Single and combined changes in a nanobody directed at a Sphingomonas DUF3175 protein

Target, a DUF3175 domain-containing protein from Sphingomonas (possibly one domain of it): MAAAHKWSLDVTEHSDALDLEKDVFTRDDPRAIALSLKRSAEHSHRRKGTPFQSAMSMLTFYINRAGEDLPAKQKKVLEKAKEELRAAFGR

Starting nanobody, numbered sequentially along the chain: QVQLQESGGGLVQPGGSLRLSCAASGFTISDFLLRWYRQAPGEEREFVAFIFDGDYNTNYADSVKGRFTISRDNGKNTLYLQMNSLKPEDTAVYFCVADNMNGFTSWGQGTQVTVSS

Every structure and outcome below is a computed prediction, and none has been measured.

(1) Changing binder Phe104 to Trp, in CDR3, leaves the modelled interface about as good as before. Phe104 lies against target Trp7 and Val11, whereas the larger indole keeps only Trp7, and binder Asn102 loses its hydrogen bond to the backbone of target His14. Extra aromatic surface seems to add nothing here, and the starting design remains the reference.

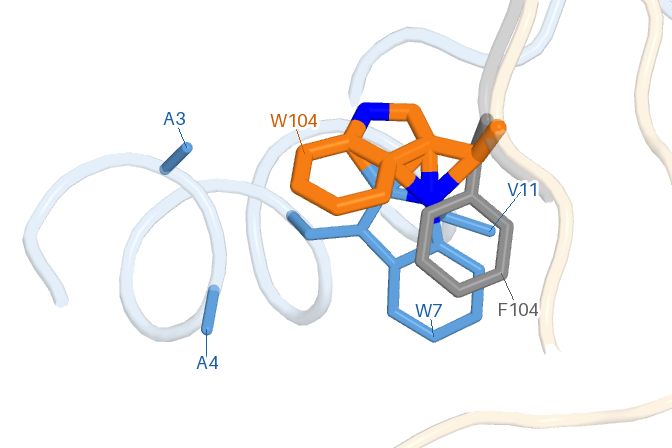
Phe104 to Trp beside target Trp7 and Val11, with the old side chain gray, the new one orange and target residues blue. Each close-up shows one of several predicted models, with close polar atoms joined by dashes; the discussion ignores those that don't recur across predictions.

(2) Phe52 to Leu, in CDR2, is predicted neither to stabilize nor to destabilize the complex appreciably. The phenyl ring occupies a hydrophobic patch formed by target Leu20, Phe25, Met58, Phe61 and Tyr62. Leucine no longer reaches Met58 or Phe61, while binder Arg35 gains a salt bridge to target Glu68. A smaller nonpolar side chain apparently suffices, but Phe52 is retained.

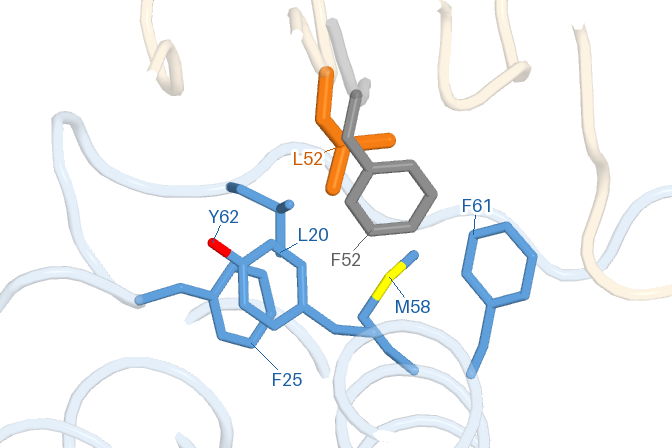
Phe52 to Leu among target Leu20, Phe25, Met58, Phe61 and Tyr62.

(3) With Asn102 changed to Ser in CDR3, the modelled interface improves. Asparagine touches target His14 and hydrogen-bonds to its backbone, but serine makes no persistent contact. Elsewhere, binder Phe50 gains contact with target Asp69. These differences do not readily explain the gain, although they suggest that the His14 bond is dispensable. This candidate becomes the reference.

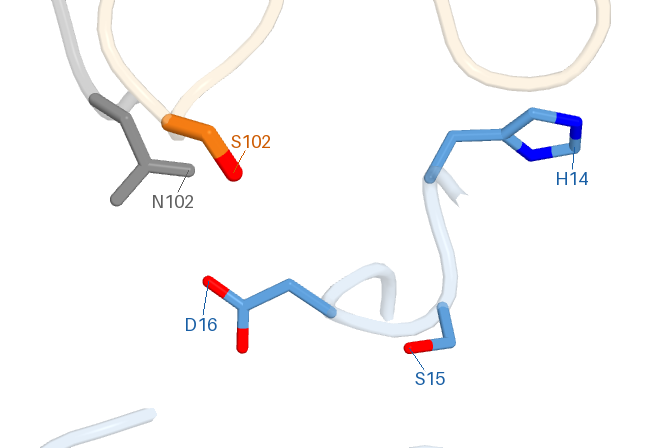
Asn102 to Ser near target His14, Ser15 and Asp16.

(4) Together, Leu33 to Phe, Asp55 to Asn and Ser102 to Arg are predicted to destabilize the complex severely, and no reliable binding geometry emerges. In the reference, Leu33 of CDR1 rests against target Phe61, Arg65 and Ala66, and Asp55 of CDR2 hydrogen-bonds to the backbone of target Asp23 and Phe25. Crowding at position 33 or loss of the carboxylate could be responsible, as could the new arginine. None is kept.

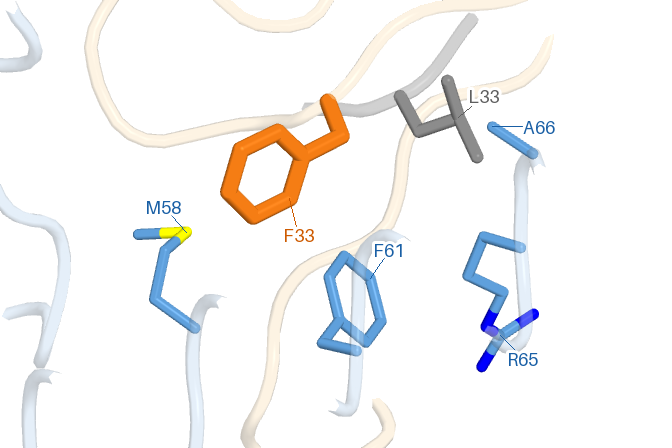
Leu33 to Phe beside target Met58, Phe61, Arg65 and Ala66.

(5) The next candidate combines Asp31 to Glu, Asn59 to Thr and Asp99 to His, one in each CDR, and the modelled interface deteriorates so far that the binder cannot be placed with confidence. Asp31 and Asp99 form salt bridges with target Arg46 and Arg65, respectively, and Asn59 bonds to the backbone of target Asp69. Altering side-chain reach or charge may upset any of these polar pairings. The reference stands.

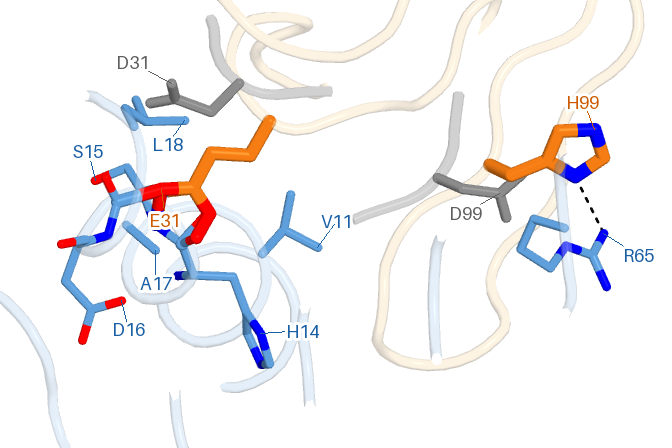
Asp31 to Glu and Asp99 to His, with target residues including Asp16, Ala17 and Arg65.

(6) Phe50 to Trp with Asn59 to Lys, both in CDR2, strongly destabilizes the predicted complex, leaving its arrangement uncertain. Phe50 fits against target Tyr62, Ala66, Asp69 and Leu70, where an indole may be too large. Lysine would give up the amide that bonds to the Asp69 backbone. The two effects cannot be separated, and both changes are dropped.

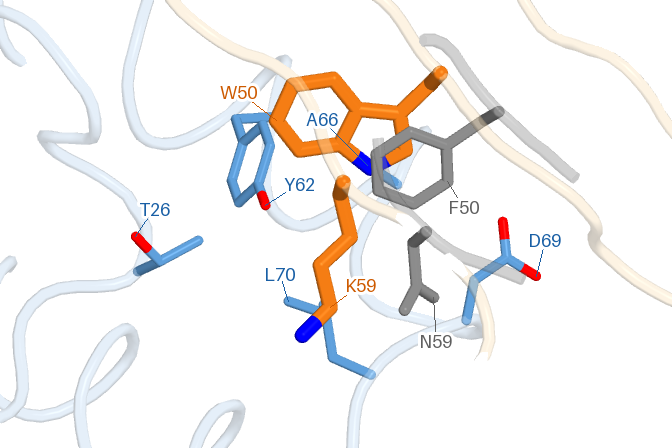
Phe50 to Trp and Asn59 to Lys near target Tyr62, Ala66, Asp69 and Leu70.

(7) When Phe32 to Met in CDR1 is paired with Asn100 to Gly in CDR3, the modelled interface improves. Both positions are peripheral: Phe32 grazes target His14 and Met32 grazes Val11, while Asn100 brushes target Val11, His14 and Phe61 and glycine only Phe61. The binder repositions, and its Thr105 gains a hydrogen bond to target Arg65. Less bulk may let the loops settle more favorably, though neither change can be credited alone. Both enter the reference.

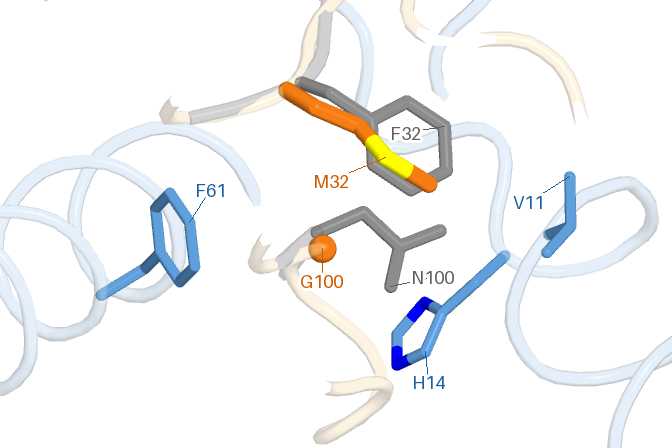
Asn100 to Gly and Phe32 to Met near target Val11, His14 and Phe61.

(8) A marked destabilization is predicted for Leu33 to Phe, Gly54 to Val and Asp55 to Gly. Phe33 keeps the leucine's partners and adds target Tyr62, but positions 54 and 55 disengage. This removes the contacts of Asp55 with target Leu20, Asp23 and Val24 and its hydrogen bonds along the backbone from Asp23 to Phe25. The binder also moves, parting its Asp99 from target Phe61. Loss of the CDR2 anchor is a plausible cause, and the candidate is set aside.

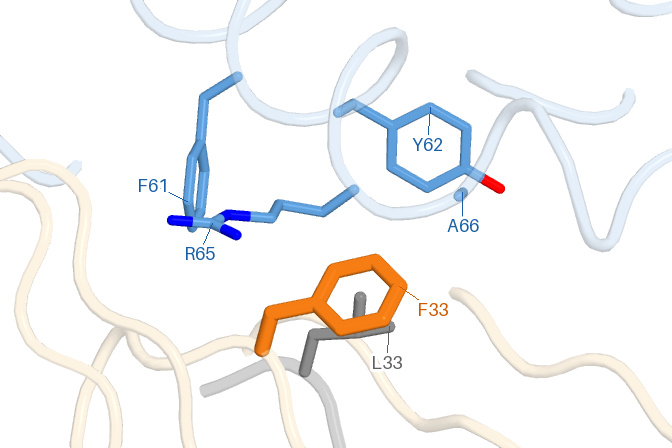
Leu33 to Phe against target Phe61, Tyr62, Arg65 and Ala66.

(9) The modelled interface deteriorates sharply with Met101 to Val and Phe104 to Met in CDR3. Met101 extends across target Asp16, Ser57, Met58 and Phe61, whereas the short, branched valine reaches only the last two. Met104 lets go of target Trp7. Binder Asn57 gains a hydrogen bond to target Tyr62, but Asp55 loses its bonds to target Asp23 and Val24. Reduced nonpolar coverage probably contributes, and the reference is unchanged.

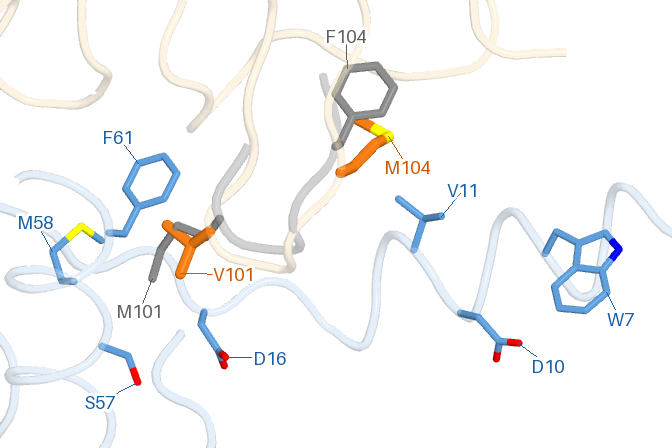
Met101 to Val and Phe104 to Met, with target Trp7, Asp16, Ser57, Met58 and Phe61.

(10) Asn59 to Tyr, Gly103 to Arg and Thr105 to Asp are together predicted to destabilize the complex. Tyr59 trades the bond to the target Asp69 backbone for contact with Leu70 and Pro71. Arg103, like the glycine, only skims target Arg65, and Asp105 loses the threonine's bond to that arginine despite its complementary charge. As the binder shifts, its Tyr56 and Asn57 replace Asp55 in bonding to target Asp23. The new contacts seem not to repay those lost, so the changes are discarded.

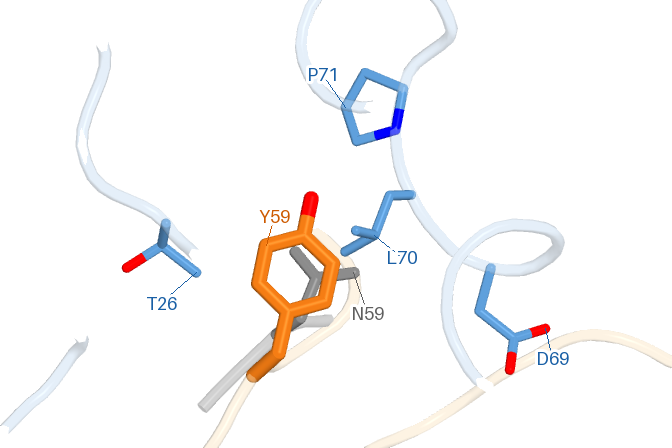
Asn59 to Tyr near target Thr26, Asp69, Leu70 and Pro71.

(11) Introducing Asp31 to Leu, Gly100 to Trp and Gly103 to Val makes the modelled interface deteriorate drastically, with no dependable placement of the binder. Leucine cannot supply the salt bridge to target Arg46. The glycines lie close to target Phe61 and Arg65, where large or branched replacements could clash or restrict the CDR3 backbone. Nothing is carried forward.

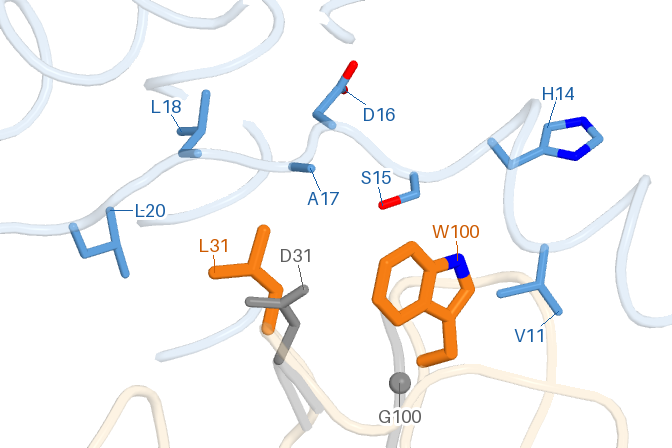
Asp31 to Leu and Gly100 to Trp near target Val11, His14, Asp16 and Ala17.

(12) Asp31 to Glu, Ser102 to Gly and Gly103 to Leu yield a predicted complex that is greatly destabilized. Glu31 keeps the charge but loses the salt bridge to target Arg46, merely brushing Ser15 and Ala17, which suggests that side-chain length matters. Position 102 gives up the contact with target His14 seen in the current reference, and Leu103 finds no lasting partner. The binder moves, and Asp55 releases target Asp23 and Val24. The reference is retained.

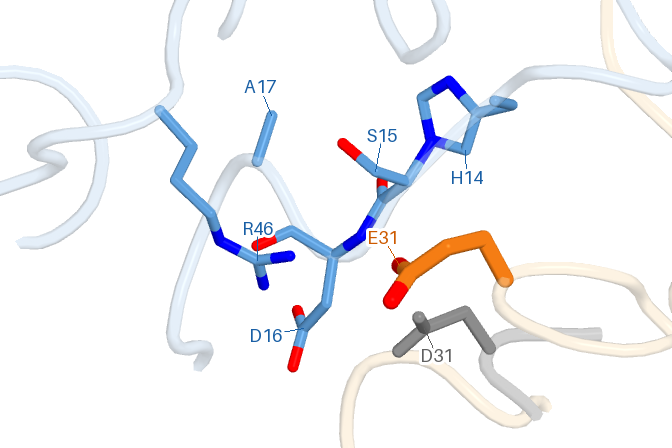
Asp31 to Glu near target Ser15, Ala17 and Arg46.

(13) For Phe52 to Lys, Tyr56 to Met and Phe104 to Leu, the modelled interface deteriorates badly and no trustworthy complex is obtained. Lysine would bring a charge into the hydrophobic patch around target Phe25 and Phe61, where leucine is tolerated, making it a likely culprit. Tyr56 has no stable contact to lose, but Leu104 removes the ring facing target Trp7 and may contribute. The candidate is not adopted.

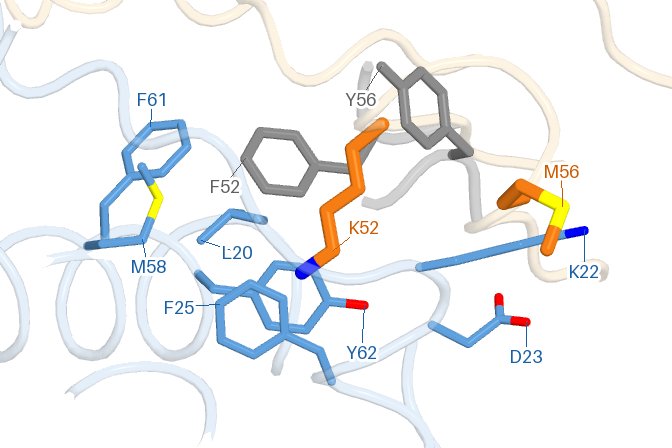
Phe52 to Lys and Tyr56 to Met, laid onto the reference pose, near target Leu20, Asp23, Phe25 and Phe61.

(14) On its own, Leu33 to Glu is predicted to destabilize the complex profoundly, and the binder's position becomes undefined. Leucine sits against target Phe61, Arg65 and Ala66. Although glutamate could in principle pair with the arginine, the site appears to need nonpolar packing, and burying a carboxylate would be costly. Leu33 stays.

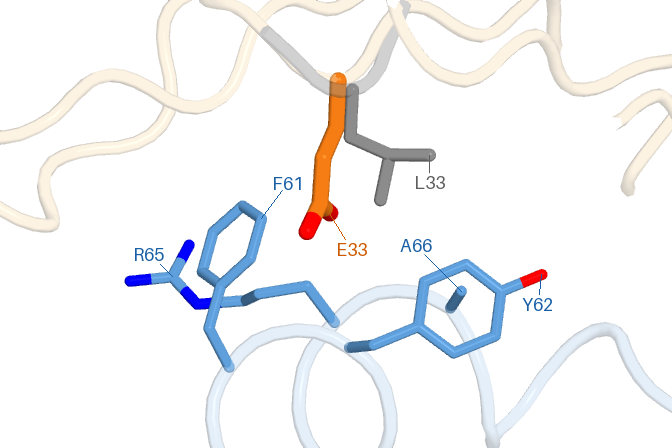
Leu33 to Glu, laid onto the reference pose, beside target Phe61, Tyr62, Arg65 and Ala66.

(15) Ser30 to Arg, in CDR1, leaves the predicted stability of the complex essentially level. Serine makes no lasting contact. The binder shifts, and the arginine comes near the similarly charged target Arg46 without finding an acidic partner. This edge position seems to tolerate a long basic side chain, but the reference keeps Ser30.

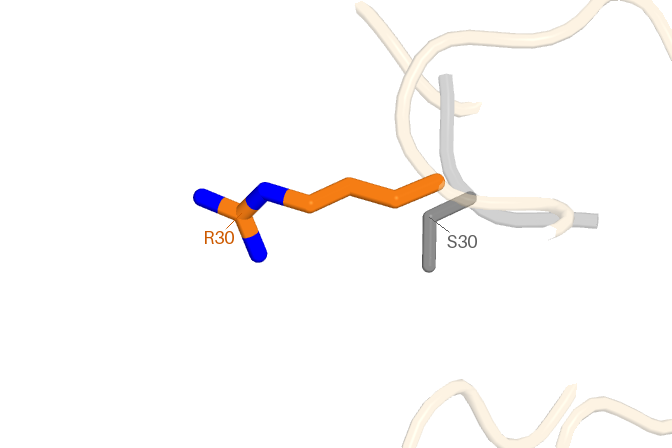
Close-up of Ser30 to Arg.

(16) Combining Leu33 to Phe, Phe52 to Pro and Asp55 to Arg causes a steep deterioration of the modelled interface, with no credible docking arrangement. Proline would withdraw the ring from the patch around target Phe25 and constrain CDR2. Arginine would replace the short acidic residue that bonds to the target backbone from Asp23 to Phe25. Phe33 again has no test of its own, and all three changes are rejected.

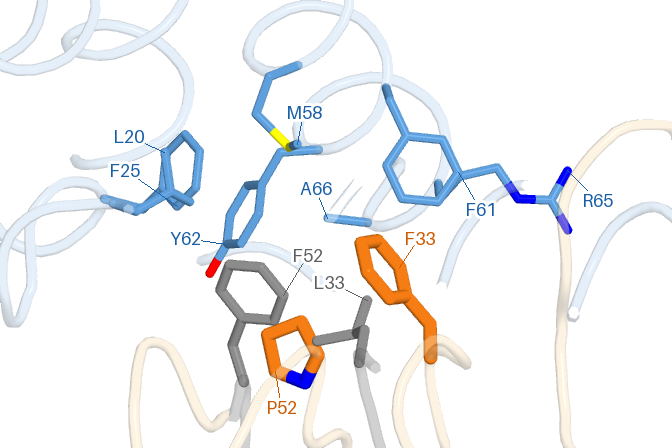
Leu33 to Phe and Phe52 to Pro, with target Leu20, Phe25, Phe61, Tyr62 and Arg65.

(17) Asn57 to Asp, Ser102 to Ala and Gly103 to Ala are predicted to destabilize the complex heavily, and the binding mode is unresolved. In the reference, these binder residues touch target Thr26, His14 and, faintly, Arg65, respectively. Such modest contacts do not explain so large an effect, though the added charge or the loss of glycine flexibility might. The reference holds.

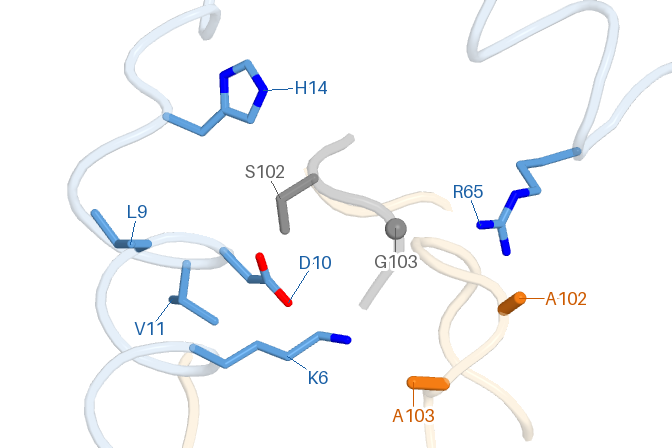
Ser102 to Ala and Gly103 to Ala, laid onto the reference pose, near target Val11, His14 and Arg65.

(18) With Phe104 to Glu alone, the modelled interface deteriorates substantially. Glutamate still touches target Trp7, but a carboxylate is presumably a poor substitute for a ring against the indole. In CDR2, binder Asp55 also loses its bonds to target Asp23 and Val24, suggesting that the disturbance spreads across the interface. Phe104 is kept.

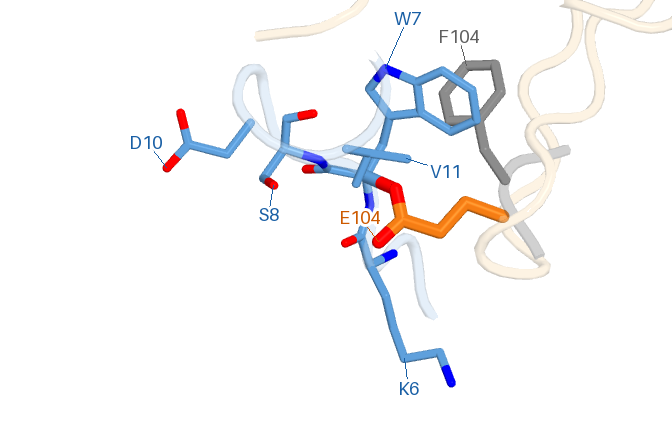
Phe104 to Glu beside target Trp7, Asp10 and Val11.

(19) Ser30 to Arg, Tyr56 to Ser and Thr105 to Arg are jointly predicted to stabilize the complex. Arg30 now forms a salt bridge with target Asp19 and lies against Arg46 despite their shared charge. Ser56 lightly touches target Asp23, and binder Asn57 gains a hydrogen bond to target Tyr62. Arg105 exchanges the threonine's bond to target Arg65 for a seemingly unfavorable approach of two positive charges. Because Arg30 alone is neutral, the gain probably depends on one or both accompanying changes. All three are adopted.

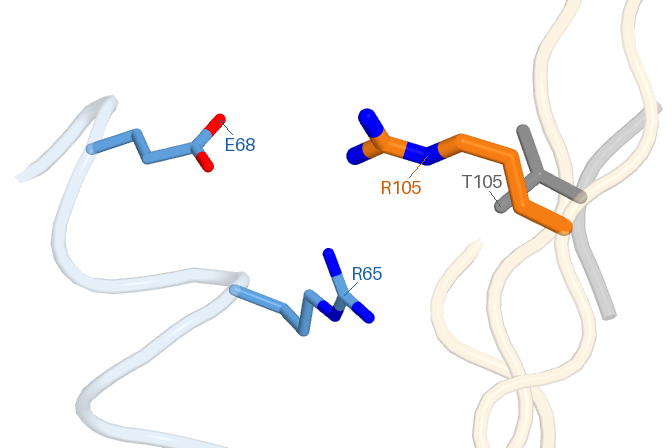
Thr105 to Arg near target Arg65 and Glu68.

Candidate 19 is the best design overall, with a confidently modelled interface that is greatly improved over the start. It carries Ser30 to Arg, Phe32 to Met, Tyr56 to Ser, Asn100 to Gly, Asn102 to Ser and Thr105 to Arg.

Final sequence: QVQLQESGGGLVQPGGSLRLSCAASGFTIRDMLLRWYRQAPGEEREFVAFIFDGDSNTNYADSVKGRFTISRDNGKNTLYLQMNSLKPEDTAVYFCVADGMSGFRSWGQGTQVTVSS

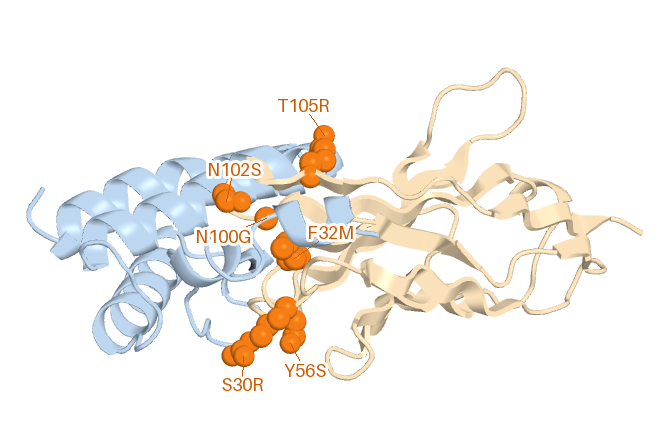
The final complex, with the target pale blue, the binder pale orange and side chains that differ from the start as orange spheres.

The predictions favor a nonpolar center built from binder Leu33, Phe50, Phe52 and Met101, covering the target's helical surface from Met58 to Ala66 together with Leu20 and Phe25. Position 33 is best left as leucine, position 52 accepts phenylalanine or leucine, and methionine appears to give position 101 useful reach. An aromatic residue is preferred at 104, although its contact with target Trp7 is not evident in the final model.

Around this center, the models favor short polar side chains: binder Asp55 against the target backbone from Asp23 to Phe25, Asp31 paired with target Arg46, Asp99 beside target Arg65, and Asn57 and Asn59 bonding to target Tyr62 and the Asp69 backbone. Binder Arg35 and framework Tyr37 also engage Asp69, and Arg30 can reach target Asp19. Small residues suit CDR3 positions 100, 102 and 103.

The clearest thing to avoid is an acidic side chain at 33 or 104, since either alone is predicted to destabilize the complex greatly. Combined changes give weaker grounds for avoiding charge or proline at 52, replacement of Asp31, Asp55 or Asn59, and bulk at the CDR3 glycines. The predicted gains all come from changes at the periphery that leave the central residues in place.